The starting design was a 64-residue helical minibinder against a BrnT family toxin from Rhizobium.

Target sequence: MKITWDERKRLANFDKHGLDFAELDADFFLAALLQPAKLGRFKAIGRRHDGTTAVIFAVLGREAVSVISMRPAHKAERSLLNDKEN

Starting design: NRDFYQRLMIYKKAVEALVDGGEPVDLEEFYKVMNEFFEEAEGNPDLVAAAEQALADLEEKIAQ

Predicted structure:
């Protein structure tokens, strides 16, 4: 699966949150809890080695996803993921 | 074939998230994307079967 992004957004997101879009892989999205977000986008709430992460992304047809932002998950989001897994 | 299954499942999860969240599904875009999966799967029975199952599951979910 192809994971794409705007490089300026990747650098800005890393400066702001210390999280790098480039570390995302298909396994993250496959395991994540997905929710709709605004403007036809999605939120993926998933576990990583450094904690639970919320990723905003767009689906690009059958080919790819476009990552828009990546941040630590909020408490409510962590709770939703725990409930899904249990 | 792993890449195909990954993309198909992620797409399926995204459509399911729309339905579960009460958001509309653009049916024209949905069938366009599913047809593209079928075109890619052509000639491979395992990929065709996976796309058929995903389509059936999603049509049932959308129709609820």

The binder's first helix lay across a largely nonpolar surface. Its I10 rested against target M1, F29 and L30, while A14, A17 and L18 gathered around target F42. Binder D3, R7 and K13 hydrogen-bonded to the target backbone. From the second helix, V33, E36, F37 and E40 met the target loop carrying R62. This design served as the first reference. All structures and binding effects here were computed, not measured, with each outcome reflecting a prediction of interface quality.

## Mutant 1: Y11I

Y11I, in the first helix, was predicted to bind far more weakly than the reference. Tyrosine and isoleucine both only grazed target V59 and G61. Elsewhere, binder Q6 gained a hydrogen bond to the backbone of target M1, but binder V33 lost its packing against target G61 and R62. The tyrosine may therefore have helped hold the second helix against that loop.

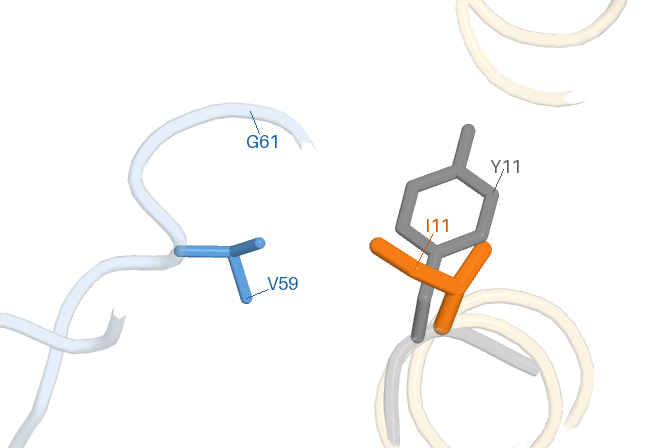
Y11I beside target V59 and G61, with the old side chain in gray, the new one in orange and target residues in blue. Each close-up shows one of several predicted models, with close polar atoms joined by dashes; some don't hold up in repeat predictions, and the text doesn't count them.

## Mutant 2: D3V/K13E

By the model, D3V/K13E was much less likely to bind, and it could not be placed reliably on the target. In the reference, D3 had hydrogen-bonded to the backbone of target M1, and K13 to that of L30 and A32. Valine has no polar side chain, and glutamate cannot donate to backbone carbonyls as lysine does. Either loss could have been responsible, despite the removal of a like charge near target K84.

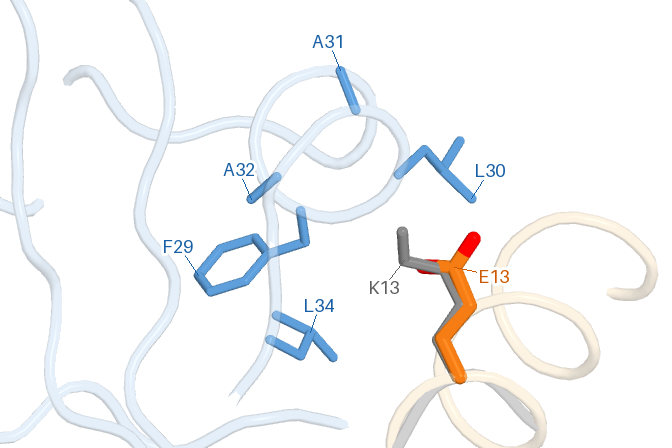
K13E laid onto the earlier design's pose, with target F29, L30, A31, A32 and L34.

## Mutant 3: V33I

Tighter binding was predicted for V33I, which became the reference. This second-helix position still packed against target G61 and R62, and binder L18 gained contact with target P36. The extra carbon may have filled the space beside the loop more fully and subtly adjusted how the binder sat.

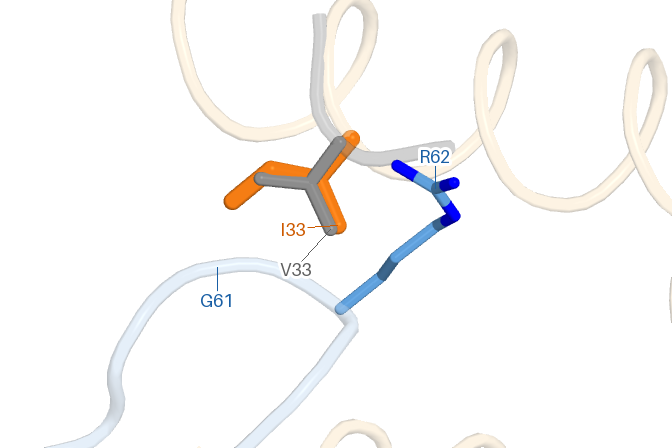
V33I next to target G61 and R62.

## Mutant 4: A14G

A14G made binding far less likely in the model. The alanine had rested against target F42 from the first helix, and with glycine no dependable bound arrangement emerged. Removing the methyl group probably cost both a close nonpolar contact and some helix stability.

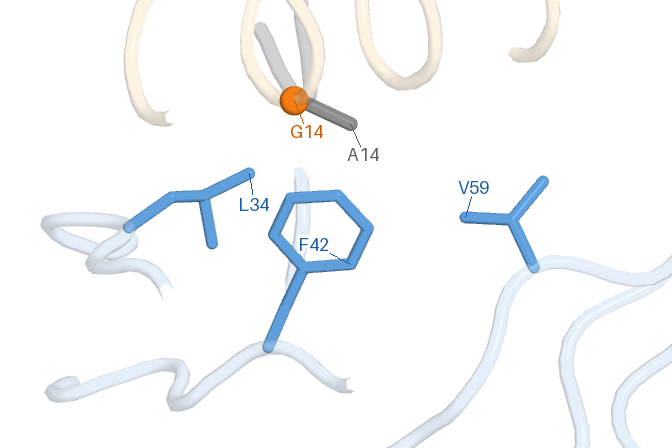
A14G with target L34, F42 and V59.

## Mutant 5: L18V

With L18V, the design was expected to bind much more weakly. Leucine had reached both target P36 and F42 from late in the first helix, whereas valine touched only F42. The shorter side chain apparently could not span this nonpolar patch, and its branching close to the backbone may also have suited the helix less well.

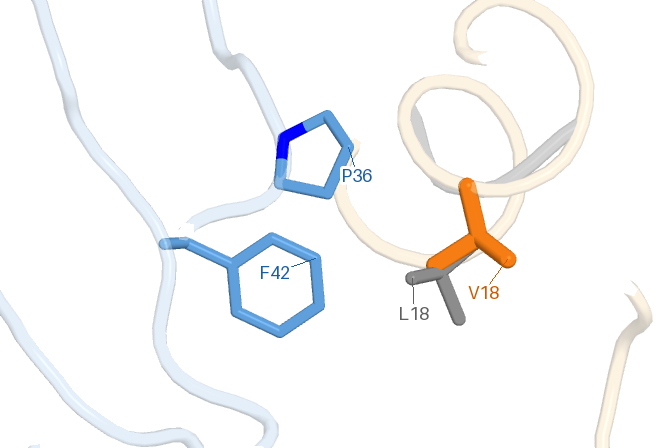
L18V alongside target P36 and F42.

## Mutant 6: L58V

L58V was predicted to bind more tightly and joined V33I in the reference. Neither leucine nor valine at this third-helix position made steady contact with the target, so the contacts did not explain the gain. An indirect effect through the binder's own packing was possible.

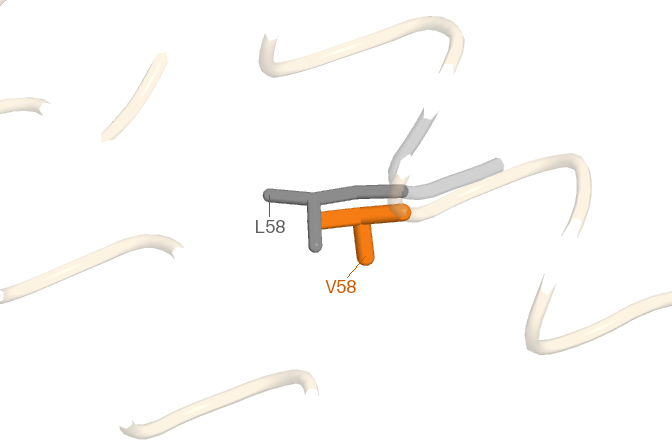
L58V, with no target residue near enough to be drawn.

## Mutant 7: Y11S/A14T

The model rated Y11S/A14T far less likely to bind. T14 kept the contact with target F42 and added F57 and V59, while S11 only brushed G61 and R62. However, binder R7 lost its hydrogen bond to the backbone of target R62, and binder I33 lost contact with G61. The added packing seemingly did not offset a looser hold on the loop, though the effects of the two mutations could not be separated.

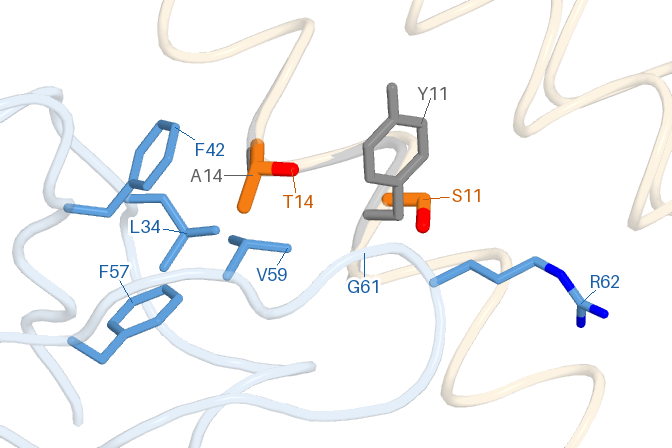
Y11S and A14T among target L34, F42, F57, V59, G61 and R62.

## Mutant 8: E40Y

Predicted binding was much weaker for E40Y. The glutamate had formed a salt bridge from the second helix to target R62, and the mutant had no reliable placement. Tyrosine can stack against arginine, but it is neutral, so the result suggested that the negative charge mattered here.

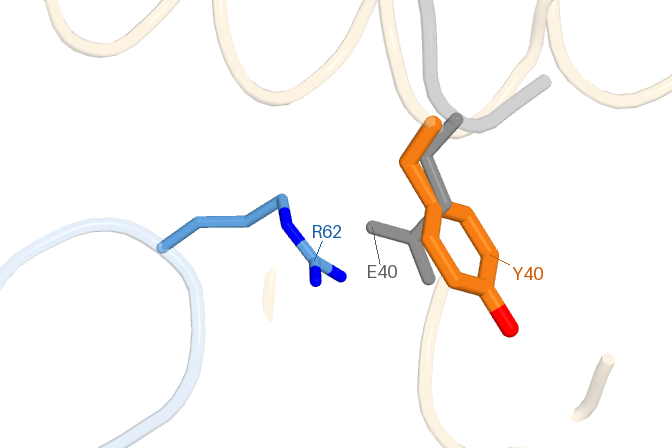
E40Y near target R62.

## Mutant 9: R7L/K13E

R7L/K13E came out far less likely to bind, by the model, and its position on the target was uncertain. Binder R7 had packed against target M1 and E63 and hydrogen-bonded to the backbone of R62. Binder K13 had bonded to the backbone of target F29, L30 and A32. Both sat near positive target residues, but their hydrogen bonds plausibly outweighed that repulsion. As in the earlier pairing, the share due to K13E was unknown.

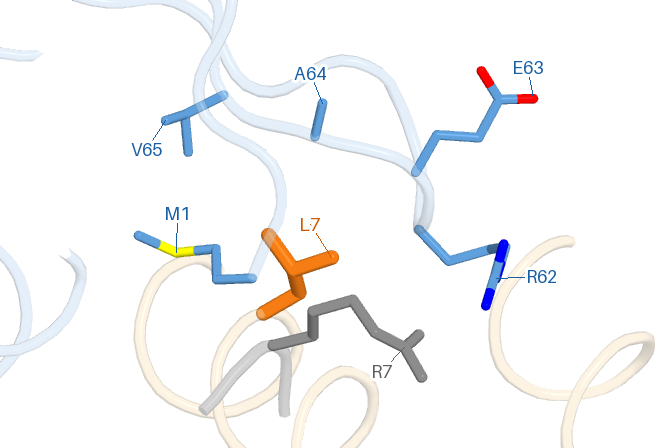
R7L with target M1, R62, E63, A64 and V65.

## Mutant 10: Y11E

Y11E was computed to bind far more weakly. The glutamate made only glancing contact with target V59, G61 and R62 and formed no salt bridge, while binder I33 lost its packing on G61 and R62. Every mutant that replaced Y11 had lost contact between binder position 33 and this loop, which pointed to a supporting role for the aromatic ring.

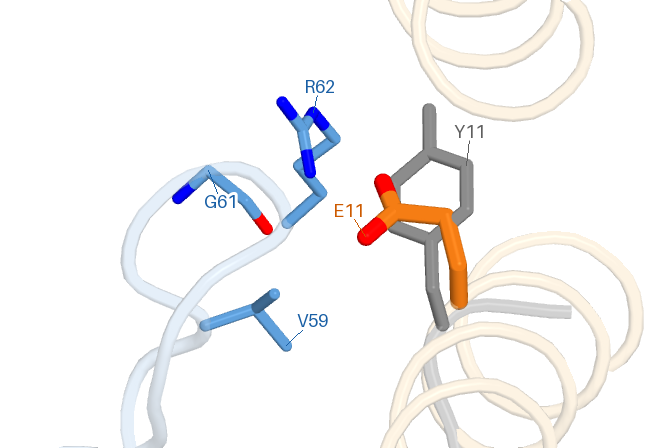
Y11E beside target V59, G61 and R62.

## Mutant 11: Q6H/A14W

For Q6H/A14W, the modelled likelihood of binding fell sharply, and no trustworthy complex was obtained. Binder Q6 had hydrogen-bonded to the backbone of target M1 and packed against A26, while binder A14 lay against target F42. Tryptophan was probably too large for a space occupied by alanine, although the histidine could also have contributed.

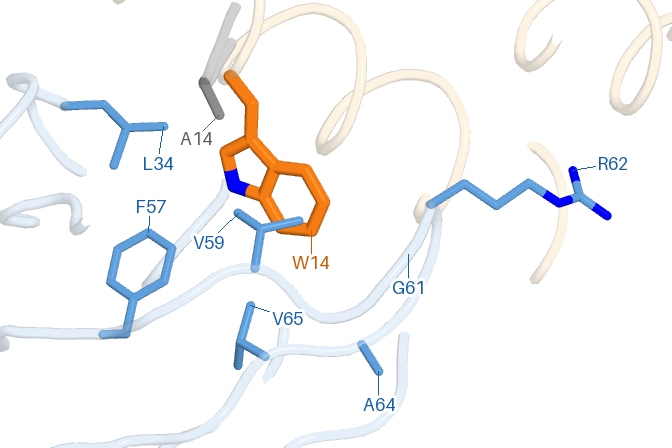
A14W among target L34, F57, V59, G61, R62, A64 and V65.

## Mutant 12: E36F

E36F was predicted to bind much more weakly. In the reference, this second-helix glutamate formed a salt bridge with target R62, whereas phenylalanine merely packed against it. As at binder position 40, an aromatic ring appeared to be a poor substitute for a complementary charge.

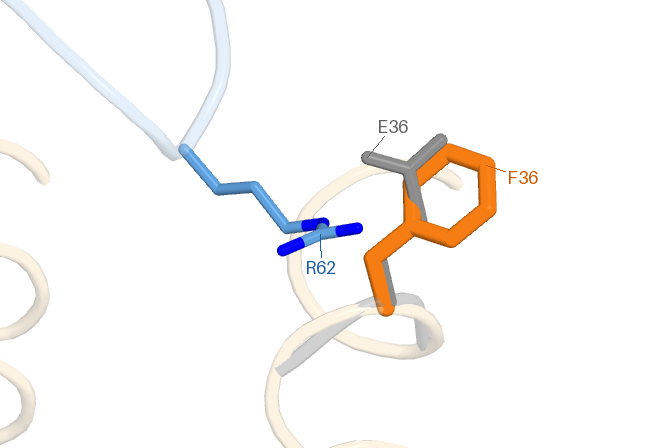
E36F next to target R62.

## Mutant 13: I10R/E36D

Binding was far less likely for I10R/E36D, according to the model, which could not settle on a placement. Binder I10 had nestled against target M1, F29 and L30, where a charged arginine would probably be costly to bury. Aspartate kept the charge of binder E36 but may have been too short for the salt bridge to target R62. Neither mutation was tested alone.

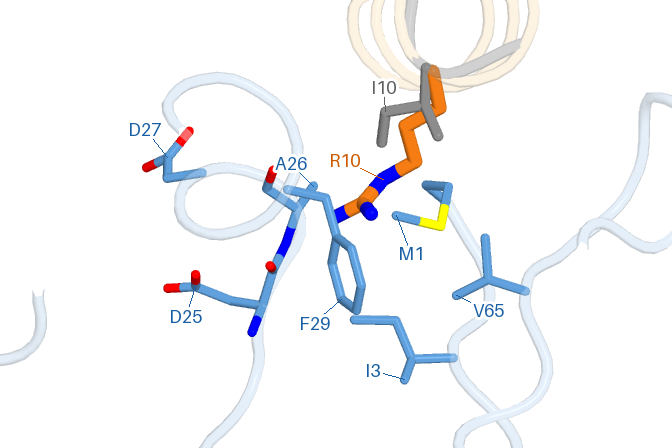
I10R laid onto the earlier design's pose, with target M1, I3, D25, A26, D27, F29 and V65.

## Mutant 14: R2N/L18E

R2N/L18E was expected to bind far more weakly, and its bound orientation was unresolved. Binder R2 had made no steady target contact, whereas L18 had covered target P36 and F42. A carboxylate on that nonpolar patch seemed the likelier cause, in keeping with the sensitivity seen in L18V, but an effect of R2N could not be excluded.

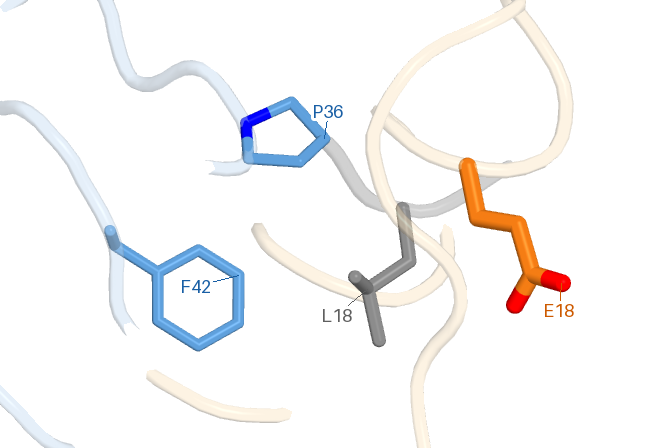
L18E laid onto the earlier design's pose, beside target P36 and F42.

## Mutant 15: M9Q/F38L

The model favored M9Q/F38L as more likely to bind, and both mutations were carried into the reference. Glutamine in the first helix packed against target L30 as methionine had. Position 38, in the second helix, had no steady target contact before or after. These contacts offered no explanation, and neither mutation could be credited alone.

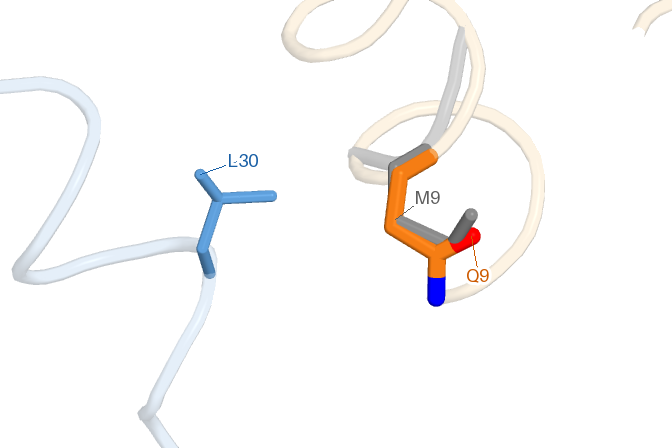
M9Q against target L30.

## Mutant 16: A17S/L18K

Much weaker binding was predicted for A17S/L18K. Binder S17 stayed against target L34 and Q35 but lost F42, while K18 kept target F42 and lost P36. Together, the more polar side chains covered less of this nonpolar patch, which probably accounted for the decline.

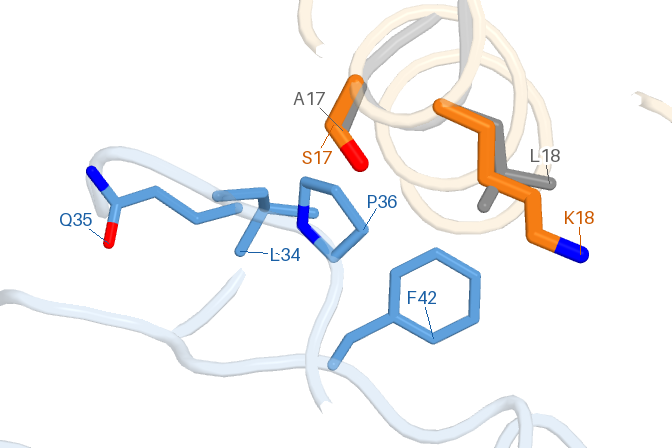
A17S and L18K with target L34, Q35, P36 and F42.

## The final design and what the target favored

The best design was M9Q/V33I/F38L/L58V. It was predicted to bind far more tightly than the start, with a confidently modelled interface.

Final sequence: NRDFYQRLQIYKKAVEALVDGGEPVDLEEFYKIMNEFLEEAEGNPDLVAAAEQALADVEEKIAQ

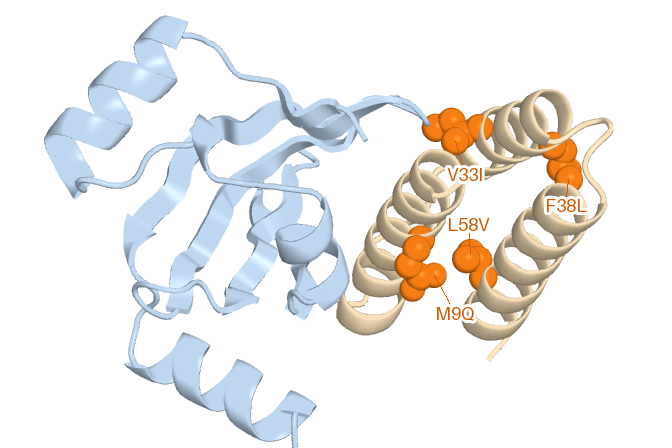
The whole final complex, with the target in pale blue, the binder in pale orange and side chains that differ from the start as orange spheres.

The predictions favored a first helix with closely fitted nonpolar side chains: I10 against target M1, F29 and L30, small alanines at 14 and 17 against F42, and a leucine at 18 long enough to reach P36 as well. Around them, binder D3, R7 and K13 supplied hydrogen bonds to the target backbone, and in the final model binder R2 formed a salt bridge with target D27. Of these positions, only 14 and 18 were mutated singly, so the evidence was firmest there.

At the target's G61 and R62 loop, the predictions favored isoleucine over valine at binder position 33 and glutamates at 36 and 40. They also favored keeping binder Y11, which packed against target V59 in the final model and appeared to support the second helix's contact with the loop.

The predictions weighed against glycine at binder position 14, a shorter side chain at 18, and aromatic rings in place of the glutamates. On the less direct evidence of paired mutations, they also disfavored extra bulk at 14, polar or charged groups on the nonpolar patches, and giving up backbone hydrogen bonds to relieve a nearby like charge.